Designing a minibinder against a HIT domain-containing protein

The target is a HIT (histidine triad) domain-containing protein, and the sequence used may be just one domain of it.

Target sequence: MNDCIFCKIVKGDIPCFKVYEDEKFLGFLDIKPLNPGNSLLITKEHYRWVYDVPGFGNYWEAAKKLALATQKVVRSNSINFLTLGYEVPHAHIRIVPRFENDGHIDGIRTTAIKQIPKEEMKQIAEKINKITSG

Starting binder, 80 residues: SLTKEEEELIEFLQKRLSELEEFFSSEKYEKHRIYVVQAKLMLDYIAFLVEYPKRRKKLLKDVVKMYEESKKAKEEIENQ

In silico complex, binder last:
Amino acid sequence: MNDCIFCKIVKGDIPCFKVYEDEKFLGFLDIKPLNPGNSLLITKEHYRWVYDVPGFGNYWEAAKKLALATQKVVRSNSINFLTLGYEVPHAHIRIVPRFENDGHIDGIRTTAIKQIPKEEMKQIAEKINKITSG
Amino acid sequence: SLTKEEEELIEFLQKRLSELEEFFSSEKYEKHRIYVVQAKLMLDYIAFLVEYPKRRKKLLKDVVKMYEESKKAKEEIENQ
């Protein structure tokens, strides 16, 4: 766990664009986003898989809260959830806003990263965080 | 903002880590590949979000160490 990048983000050693926080969970924008507002909702404690997380239902309630706030801010048509987990071995839910003609034609293309300016990402995160912390 | 020296180091590390990731592409090297992928992701965060120079320097040293460990692992495999 000492070399887990998500554990470093939870500790504050690596910064993030925070969009959600409670006692057990932290949400932040993916810096390699598949669409504007794409975020990751992680557990603060290190678990390998989403289904290892105690309070599994509460985890998905947090994911729903973050997803709805995100949809409102970015005005997406829908939200997709993914729990792949092969690159970072720390439980995370990928929350991907979907838009008409967004390039994910036959489903989510996890290598189709969108170029979003840092300032735009900061503004999106601030707006989402304002909703989820309220 | 990144110094020119930091930009050059990050570019160097990204290139070398990508070569190591490719070397570790087979299933039997999965642990090495995951370690390299996390090092690459740390560089992305450093470049994109770490604005405080002292913190960048510390994190870059961590990535250099990860690179050197992964390079050594590759060399040990090649010498078998």
């Amino acid at each position: 766990m000492n070399d887990c990048i998500f554990c470093k983000i939870v500790k504050g050693d690596i910064p993030c664009f925070k969009v959600y926080e409670d006692e057990k969970f932290l949400g932040f924008l993916d810096i390699k986003p598949l669409n504007p507002g794409n975020s990751l909702l992680i557990t603060k404690e290190h678990y390998r898989w989403v289904y290892d997380v105690p309070g599994f239902g509460n985890y998905w309630e947090a994911a729903k809260k973050l997803a709805l706030a995100t949809q409102k801010v970015v005005r997406s048509n829908s939200i997709n959830f993914l729990t792949l987990g092969y690159e970072v071995p720390h439980a995370h839910i990928r929350i991907v806003p979907r838009f008409e003609n967004d390039g994910h034609i036959d489903g989510i293309r996890t290598t189709a990263i969108k170029q979003i300016p840092k300032e735009e990402m900061k503004q999106i995160a601030e707006k989402i965080n304002k909703i989820t912390s309220g | 903002s990144l110094t020119k020296e930091e930009e050059e180091l990050i570019e160097f590390l990204q290139k070398r880590l990508s070569e190591l990731e490719e070397f570790f592409s087979s299933e039997k090297y999965e642990k090495h590949r995951i370690y390299v992928v996390q090092a690459k992701l740390m560089l992305d965060y450093i470049a994109f979000l770490v604005e405080y120079p002292k913190r960048r320097k510390k994190l870059l040293k961590d990535v250099v160490k990860m690179y050197e460990e992964s390079k050594k692992a590759k060399e040990e495999i090649e010498n078998q």

The site is mostly loops, with parts of helices and a strand. The target's Ile5, Ile9, Ile14, Pro15, Phe17 and Ile31 offer nonpolar surface, while its Asp3, Lys8, Lys32, Glu87 and Lys118 supply charges. The binder meets it mainly through its second helix and the following loop.

All structures and binding outcomes here are computed predictions, and none has been measured. Each round edits the binder and is compared with the current lead, the best design so far, which at first is the starting design.

1. Q: In the binder's second helix, Asp44 forms a salt bridge with the target's Lys32, Tyr45 rests on its Ile5, Ile9, Ile14 and Ile31, and Phe48 on its Phe17, Ile31, Lys118 and Met121. If D44E, Y45N and F48E were made, would you expect a stronger or weaker binder?

A: Much weaker, by prediction, and the model cannot place it reliably. Replacing two aromatic rings with polar groups probably removes much of the nonpolar contact.

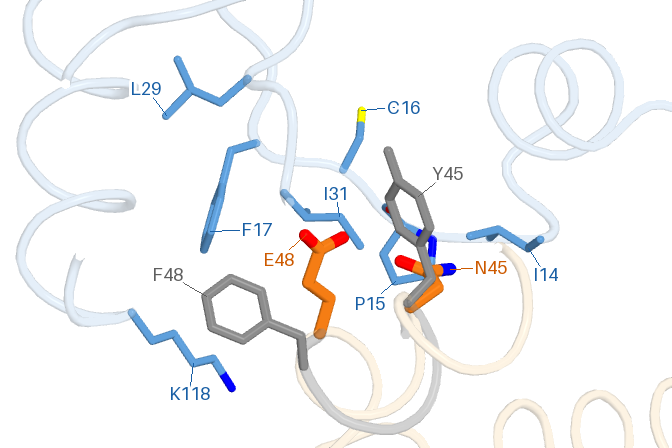
Y45N and F48E laid onto the earlier pose near the target's Ile14, Phe17 and Ile31, with old side chains gray, new ones orange and target residues blue. The close-ups each come from a single predicted structure, whose polar contacts are dashed; the description keeps to bonds found in a majority of the models.

2. Q: Beside the binder's Phe48, Leu49 covers the target's Pro15, Cys16 and Phe17, and the loop residue Val50 touches that same proline. Can you tell me whether F48L, L49E and V50I improve or worsen predicted binding?

A: They worsen it. Leu48 keeps the target's Ile31 but loses its Phe17 and Met121, Glu49 only grazes its Lys118, and the binder's Glu51 loses its salt bridge to that lysine. Ile50 reaches more of the target, apparently too little to compensate.

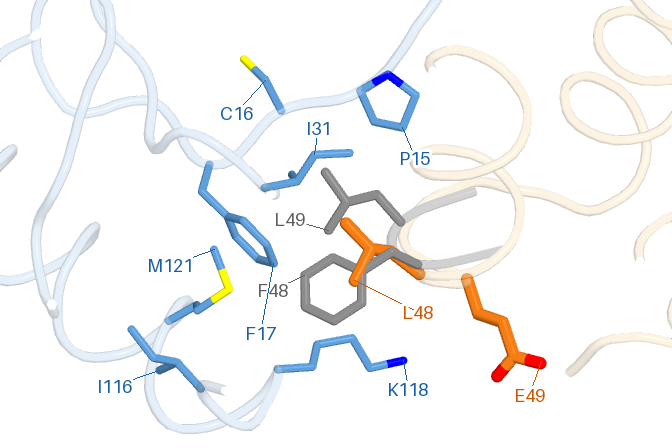
F48L and L49E beside the target's Pro15, Phe17, Ile31 and Lys118.

3. Q: The binder's Glu22, in the first helix, has no lasting target contact; in the second, Tyr35 lies against the target's Asp3 and Val37 against its Glu87. Is predicted binding enhanced by E22K, Y35R and V37I?

A: Yes, enhanced, and this becomes the current lead. Lys22 stays clear, Ile37 keeps its predecessor's contact, and Arg35 brushes the target's Asp3, where positive charge may help. The binder's Asp62 gains a salt bridge to the target's Lys8, though its Glu69 now sits near the like-charged target Asp3.

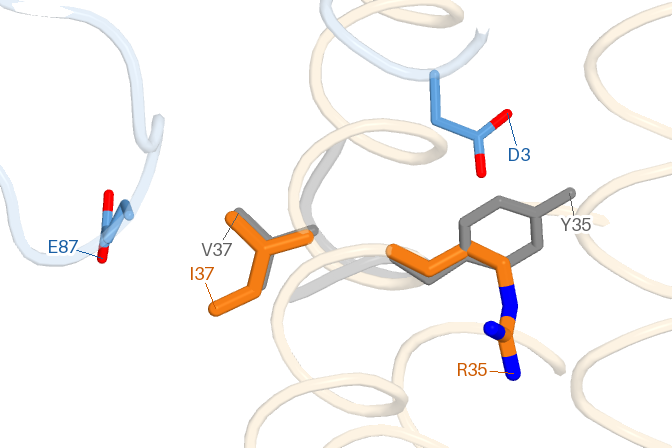
V37I and Y35R with the target's Glu87 and Asp3.

4. Q: The binder's Leu41 sits against the target's Ile5; in the third helix, Leu59 meets the target's Ile14 and Met66 skims its Asp3. With L41A, L59Y and M66E, which way does predicted binding move?

A: Sharply downward. Tyr59 still meets the target's Ile14, but Ala41 hardly reaches its Ile5, Glu66 makes no regular contact, and the binder's Asp62 loses its salt bridge. Alanine probably leaves a gap, and glutamate may be repelled by the target's Asp3.

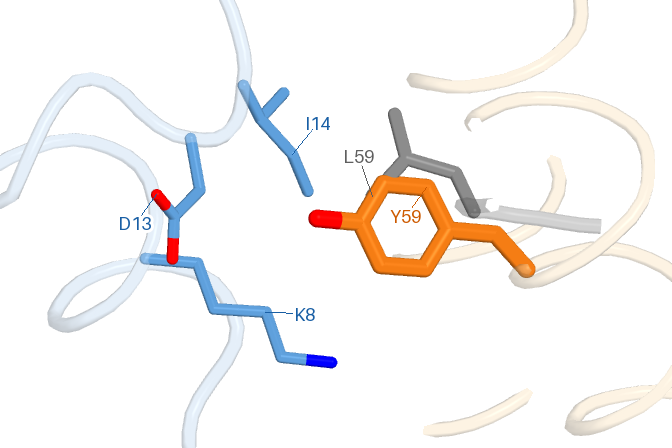
L59Y near the target's Lys8, Asp13 and Ile14.

5. Q: The binder's Arg35 brushes the target's Asp3, Tyr45 covers the isoleucine cluster, and Arg55, in the third helix, grazes the target's Gly12 and Asp13. Predicted verdict on R35E, Y45L and R55L?

A: Highly detrimental, with no dependable bound arrangement. Leucine may be too small to replace the ring, and both arginine edits remove positive charge near target aspartates.

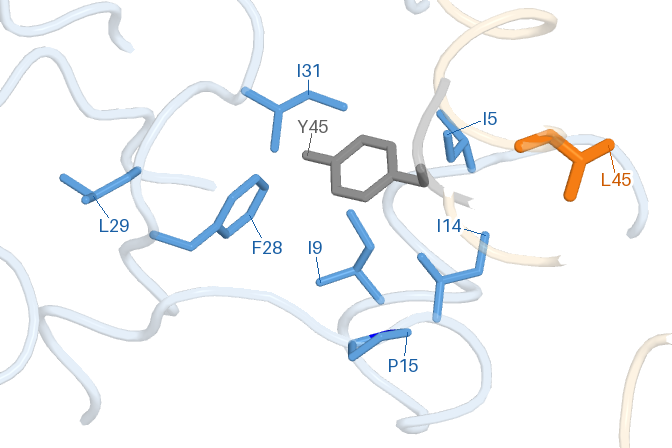
Y45L laid onto the earlier pose, among the target's Ile5, Ile9, Ile14 and Ile31.

6. Q: The binder's Phe48 now touches the target's Ile31, Lys118 and Met121, Leu49 its Pro15, Phe17 and Ile31, and Leu59 its Ile14. In your view, would F48Y, L49S and L59Y make the modelled binder stick better?

A: No, predicted binding is far worse. Tyr48 trades the target's Met121 for Phe17, and Tyr59 adds a hydrogen bond to its Asp13 backbone. Ser49 keeps only the target's Pro15, and the binder's Asp62 loses its salt bridge. Serine plausibly leaves nonpolar surface uncovered.

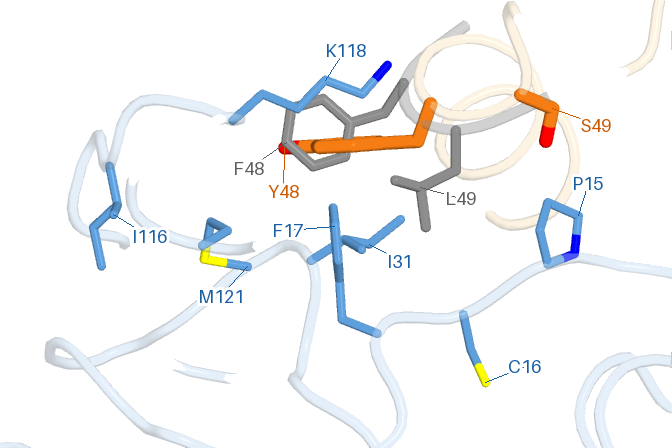
F48Y and L49S with the target's Pro15, Phe17, Ile31 and Met121.

7. Q: The binder's Arg35 lightly touches the target's Asp3, Asp44 pairs with its Lys32, and Lys65, in the third helix, has no regular partner. With R35K, D44E and K65R, would you expect a stronger or weaker binder?

A: Stronger, by prediction, and all three edits join the current lead. Glu44 keeps the salt bridge and also lies along the target's Lys32, Arg65 forms a salt bridge with its Asp3, and Lys35 still brushes that aspartate. Longer side chains at 44 and 65 may reach their partners more easily.

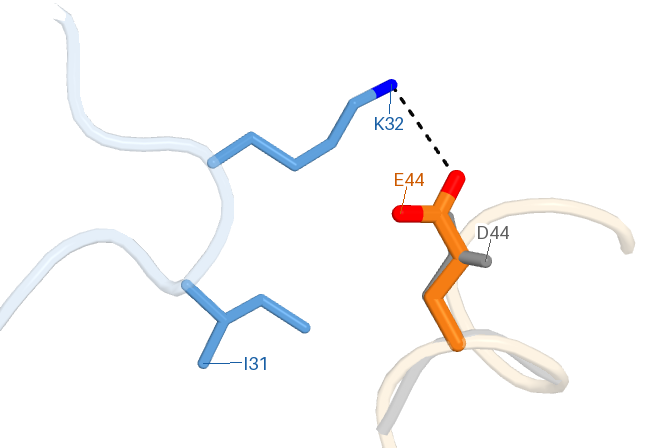
D44E beside the target's Ile31 and Lys32.

8. Q: The binder's Ile37 leans on the target's Glu87, Phe48 hydrogen-bonds through its backbone to the target's Lys118, and Arg55 skims the target's Gly12, Asp13 and Pro15. Do I37M, F48Y and R55Q improve or worsen predicted binding?

A: They worsen it. Met37 and Gln55 change little, but Tyr48 swaps the target's Met121 for Phe17 and loses the hydrogen bond. The binder's Leu49 and Val50 also shed contacts, perhaps outweighing a new salt bridge from its Lys58 to the target's Asp13.

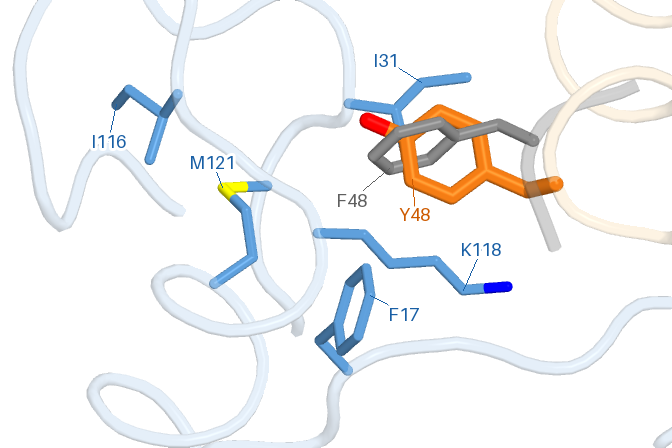
F48Y among the target's Phe17, Ile31, Lys118 and Met121.

9. Q: Early in the binder's second helix, Ile34 rests on the target's Pro89, Lys35 brushes its Asp3 and Ile37 meets its Glu87. Is predicted binding enhanced by I34M, K35F and I37D?

A: No, diminished. Met34 adds the target's Tyr86 and Phe35 settles against its Asp3, but Asp37 scarcely reaches its Glu87. Putting an acid near one acidic residue and removing a base near another probably costs more than the added contact earns.

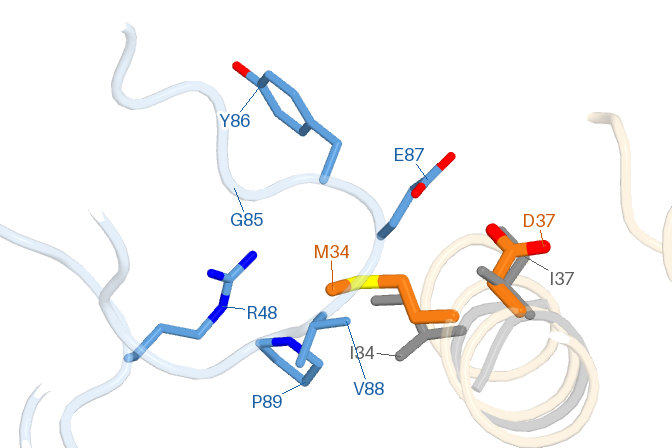
I34M and I37D by the target's Tyr86, Glu87 and Pro89.

10. Q: The binder's Gln38 hydrogen-bonds to the target's Ile5 backbone and touches its Pro89, Leu41 contacts that isoleucine, and Arg65 pairs with the target's Asp3. Which way do Q38Y, L41Y and R65H move predicted binding?

A: Steeply downward. Both tyrosines touch more target residues, including Val88, and Tyr38 moves its hydrogen bond to the target's Pro89 backbone. However, His65 loses the salt bridge, and the binder's Ile37, Leu49 and Val50 lose contacts. The bulky rings may shift the helix out of place.

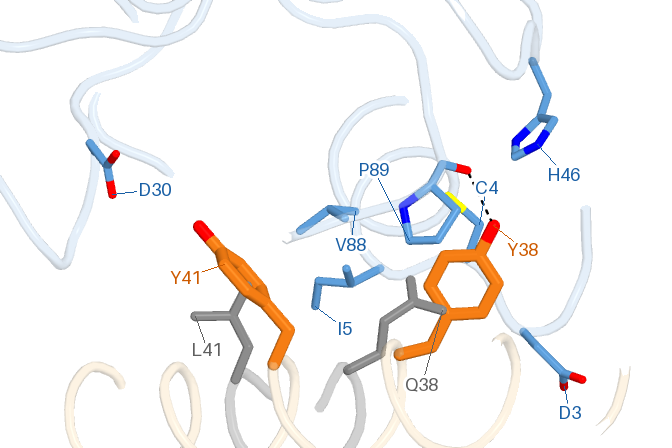
Q38Y and L41Y near the target's Asp3, Ile5, Val88 and Pro89.

11. Q: Neither the binder's Arg16, in the first helix, nor Tyr52, in the loop after the second, keeps in contact with the target. Predicted verdict on R16E and Y52E?

A: Beneficial, and both enter the current lead. Neither glutamate engages the target, so the contacts do not explain the gain. An effect on overall charge or the binder's own fold is possible.

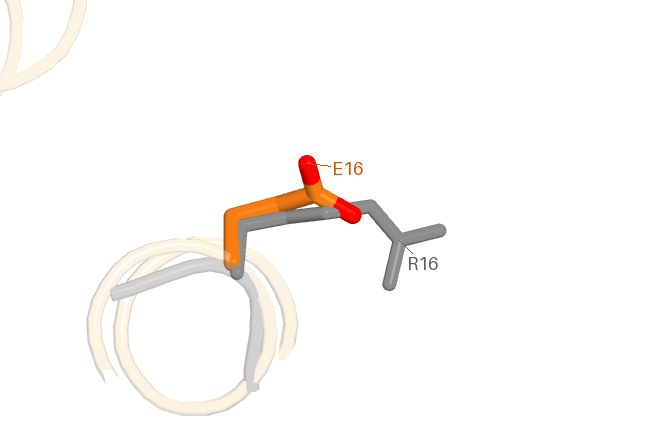
R16E, with no target residue close enough to draw.

12. Q: The binder's Val50 touches the target's Pro15, Arg55 skims its Gly12, Asp13 and Pro15, and Arg65 pairs with its Asp3. Would V50A, R55Y and R65H make the modelled binder stick better?

A: No, predicted binding becomes much worse. Ala50 hardly reaches the proline, and Tyr55 and His65 hold no contact. Histidine is shorter than arginine and mostly uncharged, which probably explains the lost salt bridge.

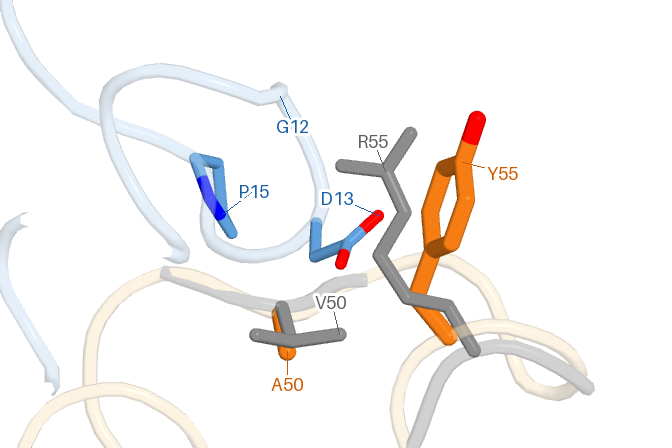
R55Y and V50A near the target's Gly12, Asp13 and Pro15.

13. Q: The binder's Leu41 contacts the target's Ile5, and Phe48 its Ile31, Lys118 and Met121. With L41V and F48R, would you expect a stronger or weaker binder?

A: Far weaker, by prediction. Val41 keeps its contact, and Arg48 adds hydrogen bonds to the backbones of the target's Ile31 and Ile116. Yet it gives up the target's Met121, and the binder's Glu44 separates from the target's Lys32. A positive charge probably suits this nonpolar, lysine-flanked spot poorly.

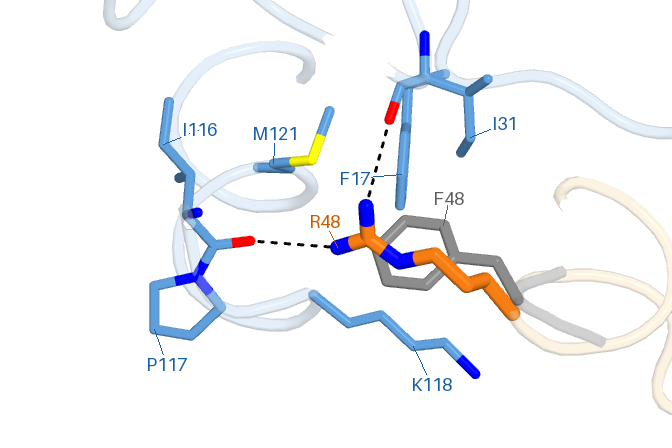
F48R with the target's Ile31, Ile116, Lys118 and Met121.

14. Q: The binder's Glu44 pairs with the target's Lys32, while Tyr45 and Phe48 cover the surface around its Ile31. Do E44T, Y45D and F48H improve or worsen predicted binding?

A: They worsen it greatly. Thr44 touches the target's Ile31 but forms no salt bridge, Asp45 loses its Ile5 and Ile9, and His48 retains only the backbone hydrogen bond. Burying a charge against isoleucines is probably costly.

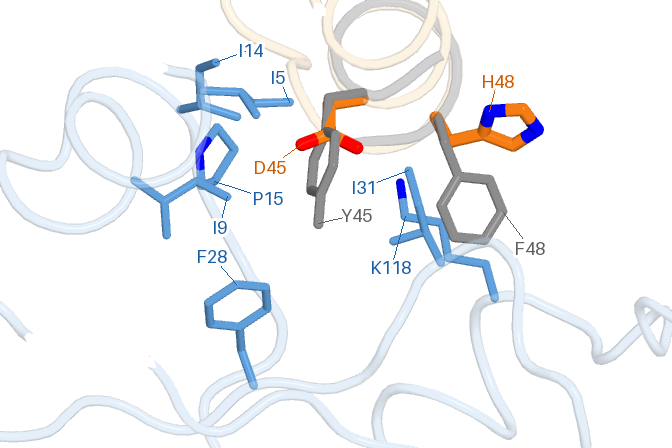
Y45D and F48H by the target's Ile5, Ile14, Ile31 and Lys118.

15. Q: The binder's Ile34 rests on the target's Pro89, Phe48 on its Ile31, Lys118 and Met121, and Arg55 grazes the loop around its Asp13. Is predicted binding enhanced by I34W, F48Y and R55E?

A: No, essentially unaltered, so the current lead stays. Trp34 adds the target's Arg48 and a hydrogen bond to its Tyr86 backbone. Tyr48 trades the target's Met121 for Phe17 while keeping its backbone bond, Glu55 makes no lasting contact, and the binder's Glu51 loses its salt bridge. Gains and losses may cancel.

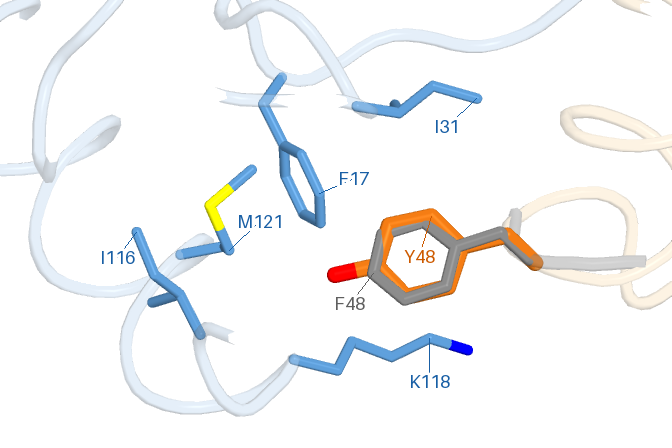
F48Y beside the target's Phe17, Ile31, Lys118 and Met121.

16. Q: The binder's Leu41 meets the target's Ile5, Glu44 its Lys32, and Tyr45 its isoleucine cluster. Which way do L41E, E44Y and Y45M move predicted binding?

A: Downward. Met45 reaches the same isoleucines, and Tyr44 lies against the target's Ile31 and Lys32. Glu41 takes over the salt bridge but comes close to the target's Glu87. That repulsion, or a looser fit from methionine, could account for the decline.

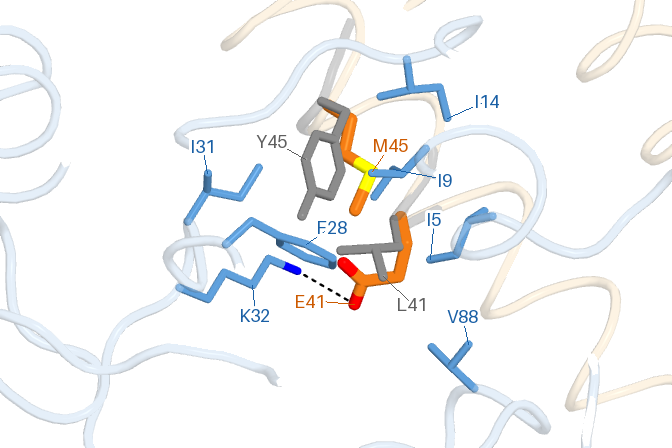
Y45M and L41E with the target's Ile5, Ile14, Ile31 and Lys32.

17. Q: The binder's Tyr45 covers the isoleucines, the loop residue Glu51 pairs with the target's Lys118, and Arg55 passes lightly by its Asp13. Predicted verdict on Y45H, E51A and R55S?

A: Strongly detrimental. His45 misses the target's Ile9, the binder's Leu41 leaves the target's Ile5, and Ala51 and Ser55 have no regular contacts. The smaller, more polar ring is a likely cause, since round 15 tolerated losing both the Glu51 salt bridge and the Arg55 contacts.

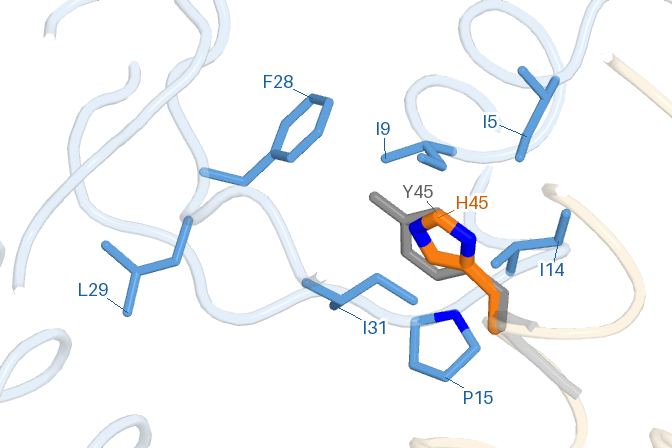
Y45H among the target's Ile5, Ile9, Ile14 and Ile31.

18. Q: The binder's Ile37 touches the target's Glu87, Phe48 its Ile31, Lys118 and Met121, and Leu59 its Ile14. Would I37M, F48I and L59Y make the modelled binder stick better?

A: No, predicted binding is much worse. Met37 keeps its contact, but Ile48 loses the target's Met121, and Tyr59 leaves its Ile14 to hydrogen-bond with its Asp13 backbone. The binder's Glu44 and Asp62 both lose salt bridges, suggesting that the changed shapes disturb the wider fit.

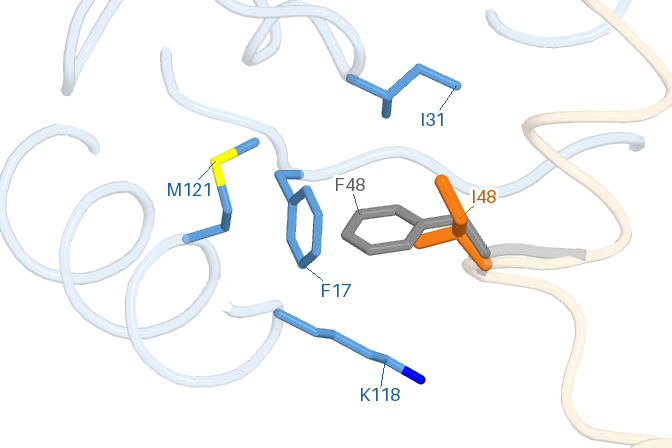
F48I with the target's Phe17, Ile31, Lys118 and Met121.

19. Q: In the binder's third helix, Arg55 skims the target's Gly12, Asp13 and Pro15, and Leu59 rests on its Ile14. With R55F and L59A, would you expect a stronger or weaker binder?

A: Weaker, by prediction. Phe55 lies against the target's Asp13 and Pro15, but Ala59 loses its Ile14, and the binder's Arg65 approaches the like-charged target Lys8. The new ring probably cannot make up for the missing leucine.

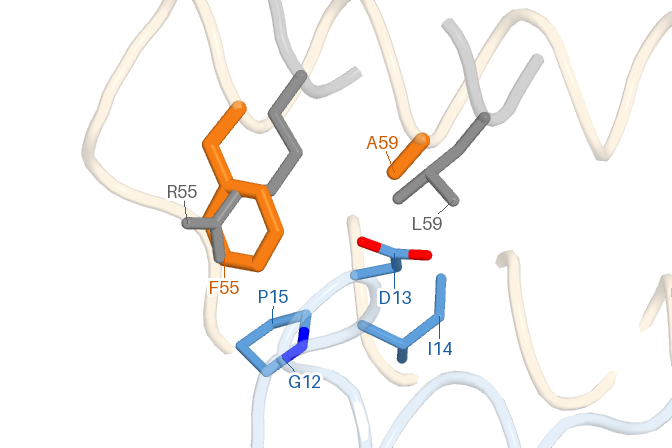
R55F and L59A near the target's Asp13, Ile14 and Pro15.

The best design overall comes from round 11 and carries R16E, E22K, Y35K, V37I, D44E, Y52E and K65R. It is predicted to bind far better than the start, with a confidently modelled interface.

Final sequence: SLTKEEEELIEFLQKELSELEKFFSSEKYEKHRIKVIQAKLMLEYIAFLVEEPKRRKKLLKDVVRMYEESKKAKEEIENQ

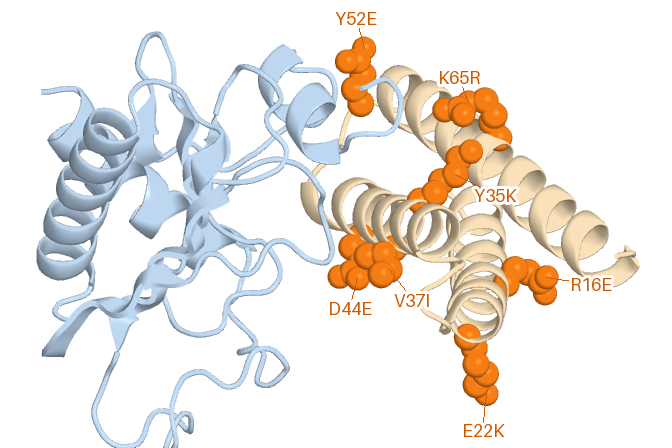
The final complex, with the target pale blue, the binder pale orange and side chains that differ from the start as orange spheres.

What does this target want? Edits always came in groups, so preferences at single positions are inferences. The predictions favor a nonpolar center, with the binder's Tyr45 over the target's isoleucine cluster and Phe48 against its Ile31 and Met121. Every design replacing Tyr45 fared worse, and the only substitute at 48 in a design that held level was tyrosine. Around these rings they favor leucines at binder positions 41, 49 and 59, Val50 on the target's Pro15, nonpolar residues at 34 and 37, and Gln38 for its hydrogen bond to the target's Ile5 backbone.

At the rim, the predictions favor complementary charges. In the final model, the binder's Lys35 and Arg65 both pair with the target's Asp3, and its Glu44, Glu51 and Asp62 pair with the target's Lys32, Lys118 and Lys8, respectively. They disfavor small or polar replacements in the center, acids facing the target's Asp3 or Glu87, and tyrosines at 38, 41 or 59, whose extra contacts never came with better predicted binding.